The target is the protein with UniProt accession Q56419.

Target sequence: MEGRTLEEVQEEVFKRHGVLVPKKELEDLAKALEEAGLLLTEKVEARLKEEEEKLKRERPMRLAGLSYPEGEREARAFLEAFRASYPGEGEEARVLLMPHLEPSRVPEVYGAALAALEKTPPPERIYLVGVAHRPLKEKAAALPVPFQTPFGPALPDLPALQALDALLPFELFNTPLAFREEHSLELPLFFLKGRFPEARVLPLLVARRSPELGEALKVVLRDFPGLLVLAVDLSHVGPRFGDTPLTRTLAEEARRRDLGFLERLAEGEPEAALAFLGANPTRIDGVEVVASLLPLLRERKGKVLAHRLDLEAPTLSAVGAGTLVL

Starting minibinder sequence: SPIEEAERLIEEAARLAQEGREEEAEEKLKEAIKILIENGASPEEVAEIAFEAAAELVRRGAPPELILRLVKEVARAAEEAGASPETVQKIAIEAYDRIREEVG

Predicted starting complex, target first:
């Protein structure tokens, strides 16, 4: 009876069944449902608090056996299969844009990322910037704990994370629960840790545009050099995302928007890339990340290595994924 | 003058920190930063005062983590005194840069 008044419920029951339920009986039922809901809420909150305390020590794998193998040997074979799905060569990346979409749906796009990593000297640390799919208390967040992978724990770069926190006008370590199921970090991290087993990680999420994050990261990257990874998907089109059903025309438009966006980024023109999207409105997962990191993307020229618009036939929807090196 | 009062409070904060009285040192630091912001101090001026506090911690052999915490505390104090998020960040970056130049 969510979103309806008791009088509206009473009228609907009368219209459908010819029975007028006394208002007091509806009021008593509503009170009982509310009390049961409060008790369930208290159990959920206690469980979430317990999970939050665990996340202050480590972030366990959530997608092992689902999106990638749990065992290290199988995980290495998985990486090699993905690399083989991209026949091209990579280029060295100072900045890598890669997807966080389910890997089996866009294998050559992840393969292109692996090809770029082959050309990239092993970094001391990786700035892994994903998209928060759960609300954050602030515009951005980090979780300064080991993230488990089949290749061992990805250890946090605590000095760099502490420097980043010090340079922000908000608390960086603010929403541990948002990391619990965040695939935009876990899926790219699998590939990154597999290729750079000694690199420390700065696991970062963006919920809303934060120019302050970009300014702080510019300073931190100067003093703590490393690989910057934007773990973002591109266009989201179709009914699963609140749009009309996907047509051939809409798919072609989405592909052109994704490529136009990536190409402008590759020219070192991130503001032009964002303006291009503003003139062609669509749901792009990574807009808030790019908008936050402008100081790190300006004047960096590079190359689009791969793109796929992944079609979801059952939902008449699609998601774009790309690999860009800068 | 207000600047001289802020400097005295910073000196007192350093003394309190040396004595292990960190909460009292924090309160003096916040008061000093509030005075500076209320009297129109530029981000550079606030950062210089923060640098003087950091220099005292360096002389004590403080680890880098404590120095970064000082930068964050200065930023928090500026925010509590009404500085915009942009100004708070400018203060933090300037203080960090000056300290980095001194300690490498």

All structures and outcomes described here are computed predictions, and none has been tested by experiment.

The first variant changes the binder's glutamine 89 to phenylalanine and aspartate 97 to glutamate, both in helix 5. It is strongly disfavored by the calculation. In the starting design, Gln89 hydrogen bonds to the backbone of target Leu167 and Glu212, while Asp97 forms a salt bridge with target Arg222. The variant cannot be placed reliably on the target. A phenyl ring cannot make the amide's hydrogen bonds, which makes position 89 the likelier cause, though the mutations are not tested separately.

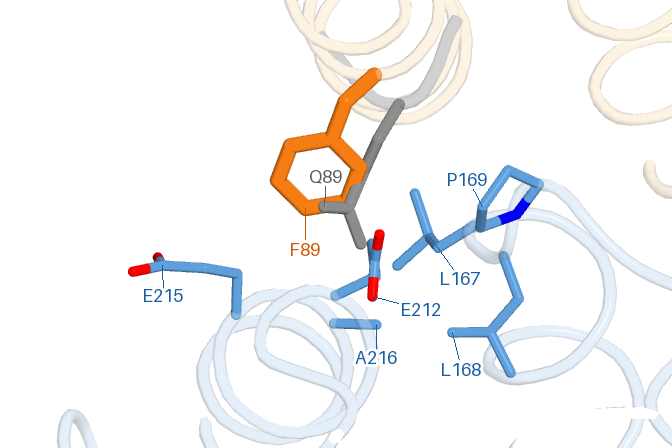
Glutamine 89 to phenylalanine near target Leu167, Pro169 and Glu212, with the old side chain gray, the new one orange and target residues blue. These views use one predicted model apiece and draw its polar contacts as dashes; a bond that most other predictions lack is treated as absent in the text.

Glutamate 7 to lysine, in helix 1 of the starting design, leaves computed binding about where it was. Neither side chain makes a lasting contact with the target, so the reversed charge probably has little to act on. Elsewhere, binder Pro85 and Tyr96 lose their packing against target Pro169 and Asp223, respectively, at no evident cost. The mutation is not kept.

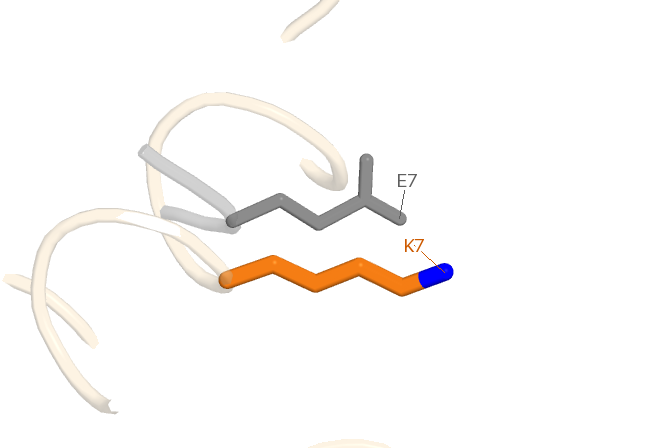
Glutamate 7 to lysine, with no target residue near enough to be drawn.

Valine 71 to isoleucine in helix 4, together with proline 85 to arginine in helix 5, is predicted to stabilize the complex. Val71 rests against target Ala166, whereas Ile71 only grazes it here. Arg85 keeps the proline's contact with target Pro169 and adds a salt bridge to target Glu138, as its long aliphatic stem and charged tip allow. Binder Gln89 also settles against Pro169. Neither mutation can be credited alone, and both enter the running best.

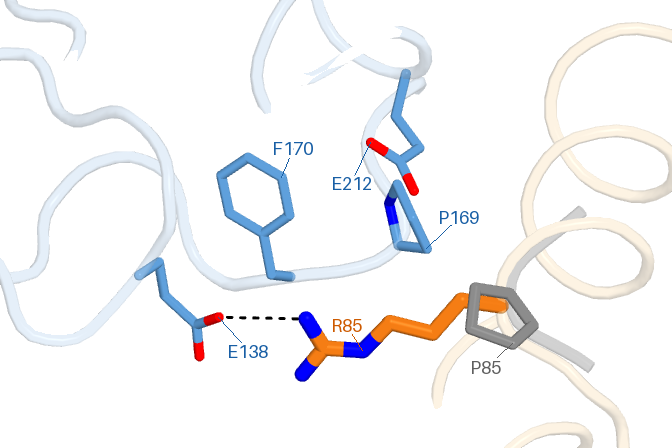
Proline 85 to arginine, with target Glu138, Pro169, Phe170 and Glu212.

The next variant combines glutamate 65 to leucine, arginine 85 to proline and lysine 90 to arginine. The calculation shows no real preference, and the running best stands. In helix 4, Leu65 lies against target Gln162, which the glutamate only brushed. Pro85 keeps target Pro169 but gives up the bridge to Glu138, and position 90 in helix 5 has no stable partner with either residue. The gains and losses may cancel, or the bridge may be worth little.

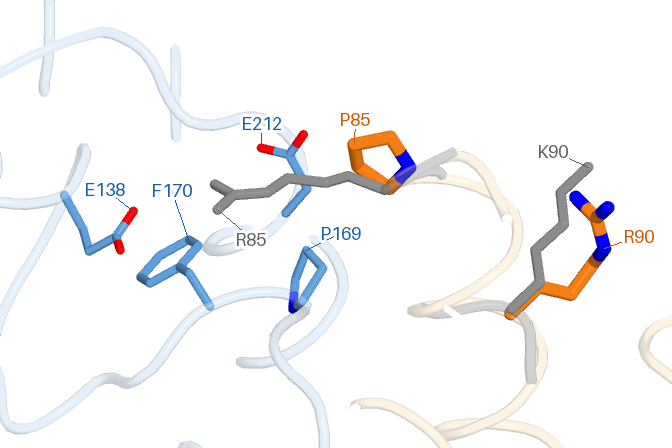
Arginine 85 to proline and lysine 90 to arginine, with target Glu138, Pro169 and Glu212.

Pairing alanine 55 to methionine with arginine 85 to proline leaves computed binding essentially level, and neither is adopted. Position 55, in helix 3, does not engage the target before or after. Pro85 again holds on to target Pro169 without the bridge to Glu138. This suggests that the salt bridge, attractive as it looks, does not by itself explain the earlier gain.

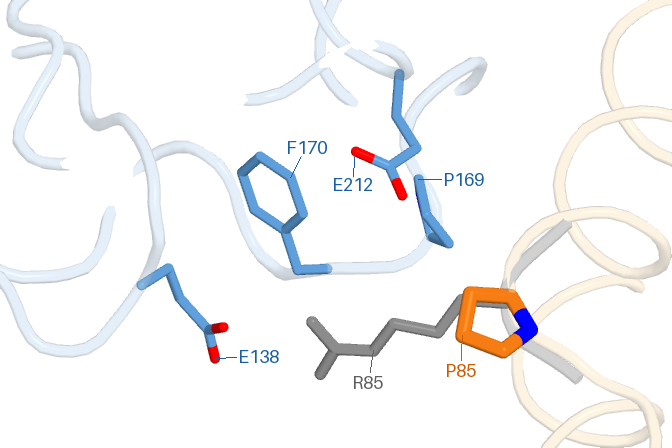
Arginine 85 to proline beside target Glu138, Pro169 and Phe170.

With glutamate 79 to lysine as the only mutation, computed binding goes up, and Lys79 joins the running best. This helix 4 position lies at the rim of the interface, where the glutamate skims target Pro169 and the lysine skims Pro169 and Phe170. Such light contact hardly explains the result. A plausible reason is electrostatic, since a positive charge replaces a negative one at a site rich in acidic residues. Binder Arg85 also gains a salt bridge to target Glu212, although it comes close to the like charge of target Lys139.

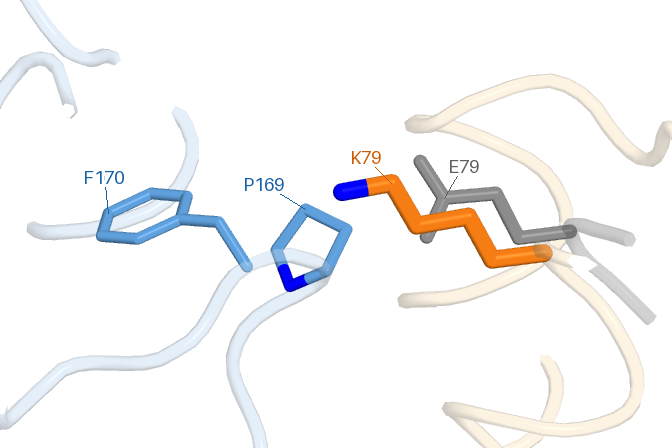
Glutamate 79 to lysine next to target Pro169 and Phe170.

Lysine 72 to asparagine, in helix 4, is predicted to destabilize the complex severely. Lys72 lies along target Asp165 and Ala166, forms a salt bridge with Asp165, and donates hydrogen bonds to the backbone of Asp165, Leu168 and Phe170. The shorter, neutral asparagine retains only the Ala166 contact. Binder Arg76 picks up bonds to Asp165 and Phe170, but these do not make up the loss. The site appears to need an ammonium group on a chain long enough to reach its backbone carbonyls, and Lys72 stays.

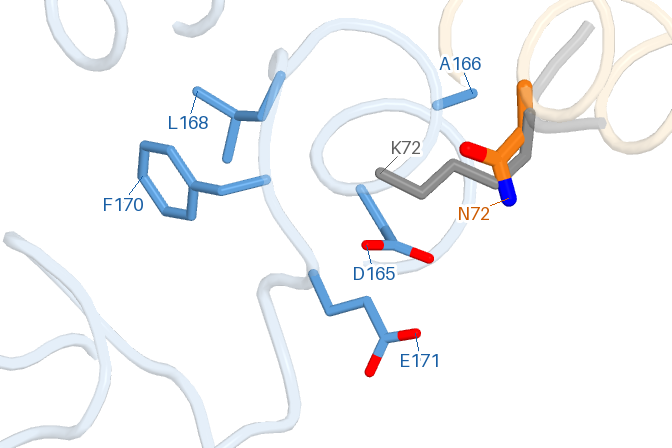
Lysine 72 to asparagine among target Asp165, Ala166, Leu168 and Phe170.

On its own, lysine 90 to arginine is neither favored nor disfavored by the calculation. The exchange conserves charge at a position without persistent target contact, and it is not retained here. Binder Arg85 loses its bridge to target Glu212, a further hint that its ion pairs contribute little.

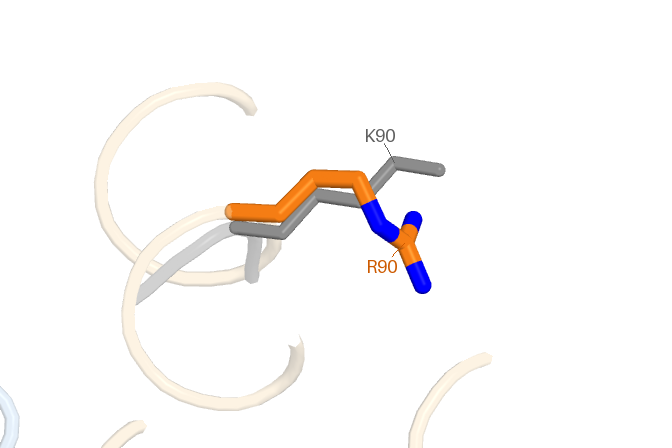
Lysine 90 to arginine, with no target residue within drawing range.

Alanine 53 to leucine, alanine 55 to methionine and aspartate 97 to glutamate come together in a variant that the calculation favors, and it becomes the running best. Glu97 preserves the salt bridge to target Arg222 with a longer reach. The larger hydrophobic residues at 53 and 55, in helix 3, stay off the target and might instead alter the binder's own packing. The contacts do not reveal the source of the gain. That Glu97 is tolerated here does strengthen the case against Phe89 in the first variant.

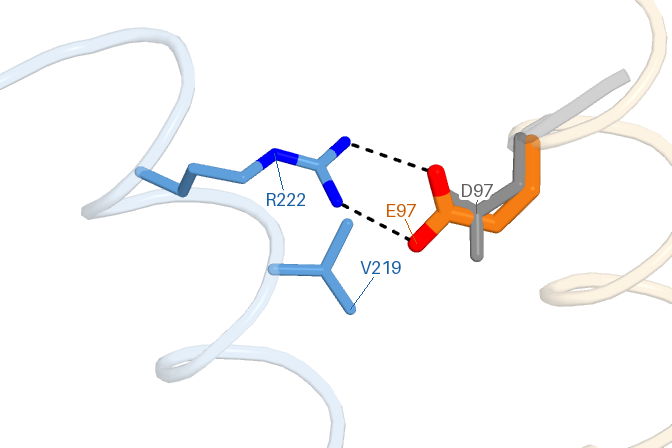
Aspartate 97 to glutamate, with target Val219 and Arg222.

When arginine 85 to leucine is combined with glutamine 89 to phenylalanine, computed binding goes down sharply, and both are discarded. In the running best, both residues lean on target Pro169, Arg85 pairs with Glu212, and Gln89 bonds to the target backbone. The variant has no dependable binding mode, so its contacts cannot be interpreted. Other variants lose Arg85 with little effect, whereas both containing Phe89 fare badly. The loss of the glutamine is therefore the likelier cause, though Leu85 may contribute.

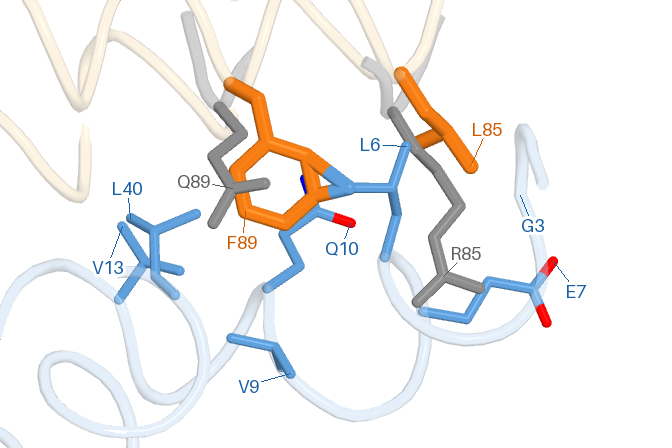
Glutamine 89 to phenylalanine and arginine 85 to leucine, with the old binder overlaid on the new pose near target Leu6, Gln10 and Leu40.

Leucine 53 to alanine with arginine 85 to proline is predicted to leave the stability of the complex about the same, so the running best is unchanged. Position 53 has no regular target contact in either form. Pro85 still meets target Pro169, while shedding both the attraction to Glu212 and the repulsion from Lys139, effects that may offset each other. Neither Leu53 nor Arg85 appears essential.

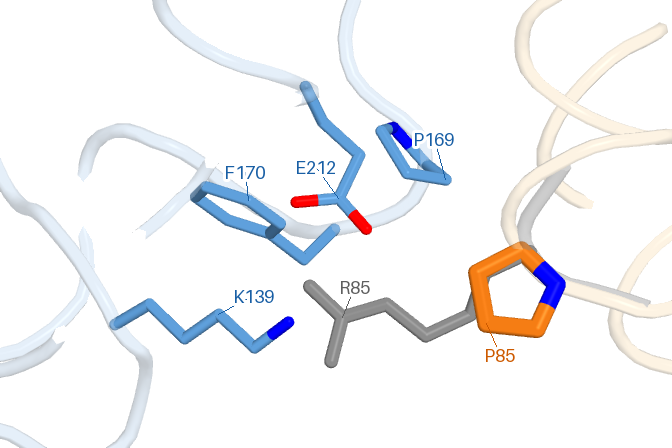
Arginine 85 to proline, with target Lys139, Pro169 and Glu212.

A variant carrying glutamate 26 to leucine, leucine 57 to phenylalanine and lysine 90 to arginine is predicted to stabilize the complex, and all three mutations are carried forward. These positions, in helices 2, 3 and 5, make no sustained contact with the target before or after, so the interface offers no explanation. Arg90 alone made no difference earlier. An indirect effect of Leu26 or Phe57 on the fold is conceivable but unproven.

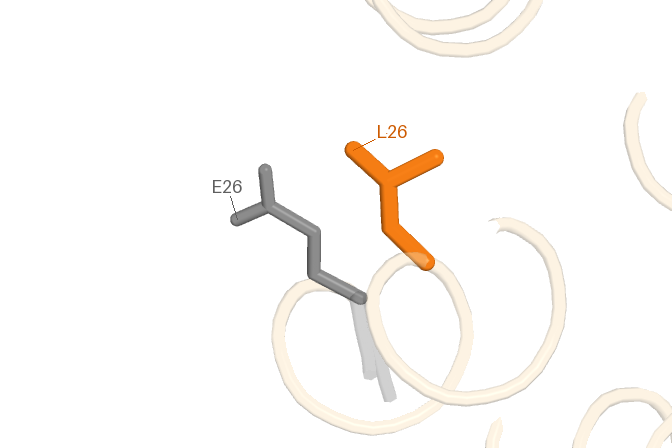
Glutamate 26 to leucine, with no target residue close enough to appear.

Arginine 69 to tyrosine, lysine 72 to asparagine and lysine 79 to valine, all in helix 4, are together heavily disfavored by the calculation and are dropped. Tyr69, like the arginine, only brushes target Gln162, and Val79 makes glancing contact with Pro169. Asn72 touches target Ala166 and hydrogen bonds to Asp165, but the lysine's salt bridge and backbone network are gone. Binder Arg76 also loses its bridge to target Glu171. Asn72 was very costly alone and could account for this result, although the wider loss of positive charge may add to it.

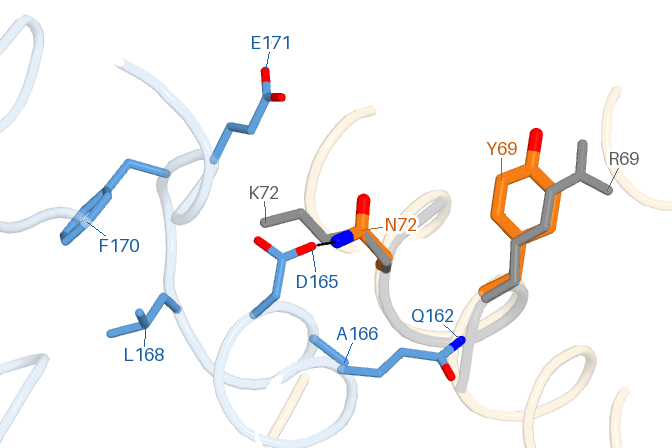
Lysine 72 to asparagine and arginine 69 to tyrosine, with target Gln162, Asp165, Ala166 and Glu171.

Changing arginine 76 to lysine, arginine 85 to valine and arginine 100 to glutamine sends computed binding steeply down. In the running best, these arginines form salt bridges with target Glu171, Glu212 and Asp223, respectively, and Arg100 in helix 5 also lies against target Arg222 and Asp223. No trustworthy placement emerges for the variant. Lysine keeps the charge but lacks arginine's broad hydrogen bonding group, while valine and glutamine are neutral. Since position 85 tolerates proline, suspicion falls more on 76 and 100, but no mutation is isolated.

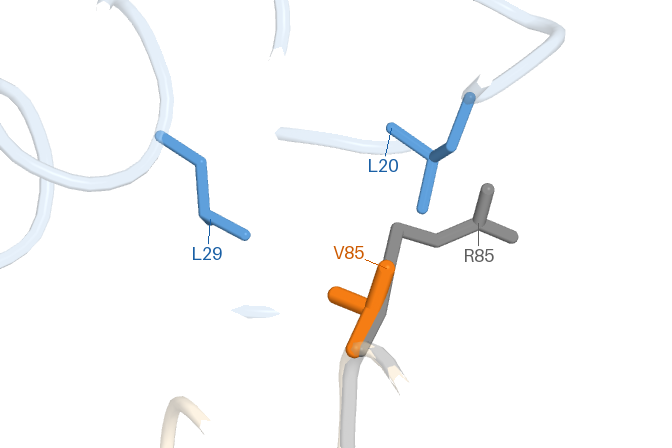
Arginine 85 to valine, with the old binder overlaid on the new pose near target Leu20 and Leu29.

The best design overall carries Leu26, Leu53, Met55, Phe57, Ile71, Lys79, Arg85, Arg90 and Glu97. The calculation favors it greatly over the starting design, and its interface is predicted with confidence.

Final sequence: SPIEEAERLIEEAARLAQEGREEEALEKLKEAIKILIENGASPEEVAEIAFELAMEFVRRGAPPELILRLIKEVARAAKEAGASRETVQRIAIEAYERIREEVG

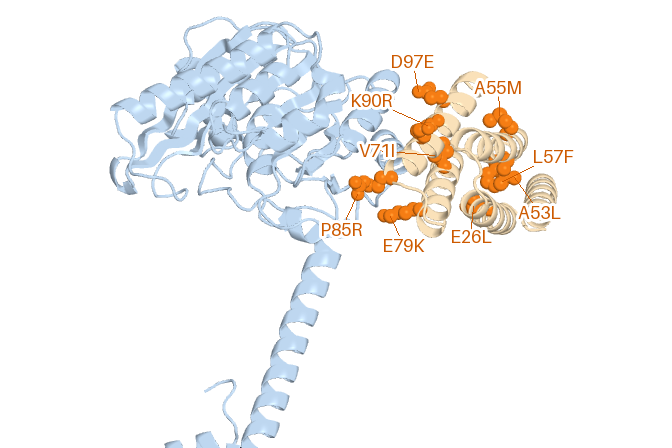
The whole final complex, with the target pale blue, the binder pale orange and side chains that differ from the start as orange spheres.

The predictions favor a binder that presents helices 4 and 5 to this target, with polar side chains reaching its exposed backbone. The clearest preference is for lysine at binder position 72, bonded to target Asp165, Leu168 and Phe170. Glutamine at 89 appears to serve similarly at target Leu167 and Glu212. Around them, the modelled interface uses nonpolar packing: binder Leu68 and Ile71 against target Ala163 and Ala166, Val88 against target Pro169, and Ala92, Ile93 and Tyr96 against target Leu167, with the tyrosine also hydrogen bonding to Asp223.

The favored charges complement the target, with lysine rather than glutamate at binder position 79, arginines at 76 and 100 facing target Glu171 and Asp223, and an acidic residue at 97 facing target Arg222. Position 85 accepts arginine or proline, both of which cover target Pro169. The calculation argues against asparagine at 72 and, on evidence from combined mutations only, against phenylalanine at 89 and against replacing the interface arginines together.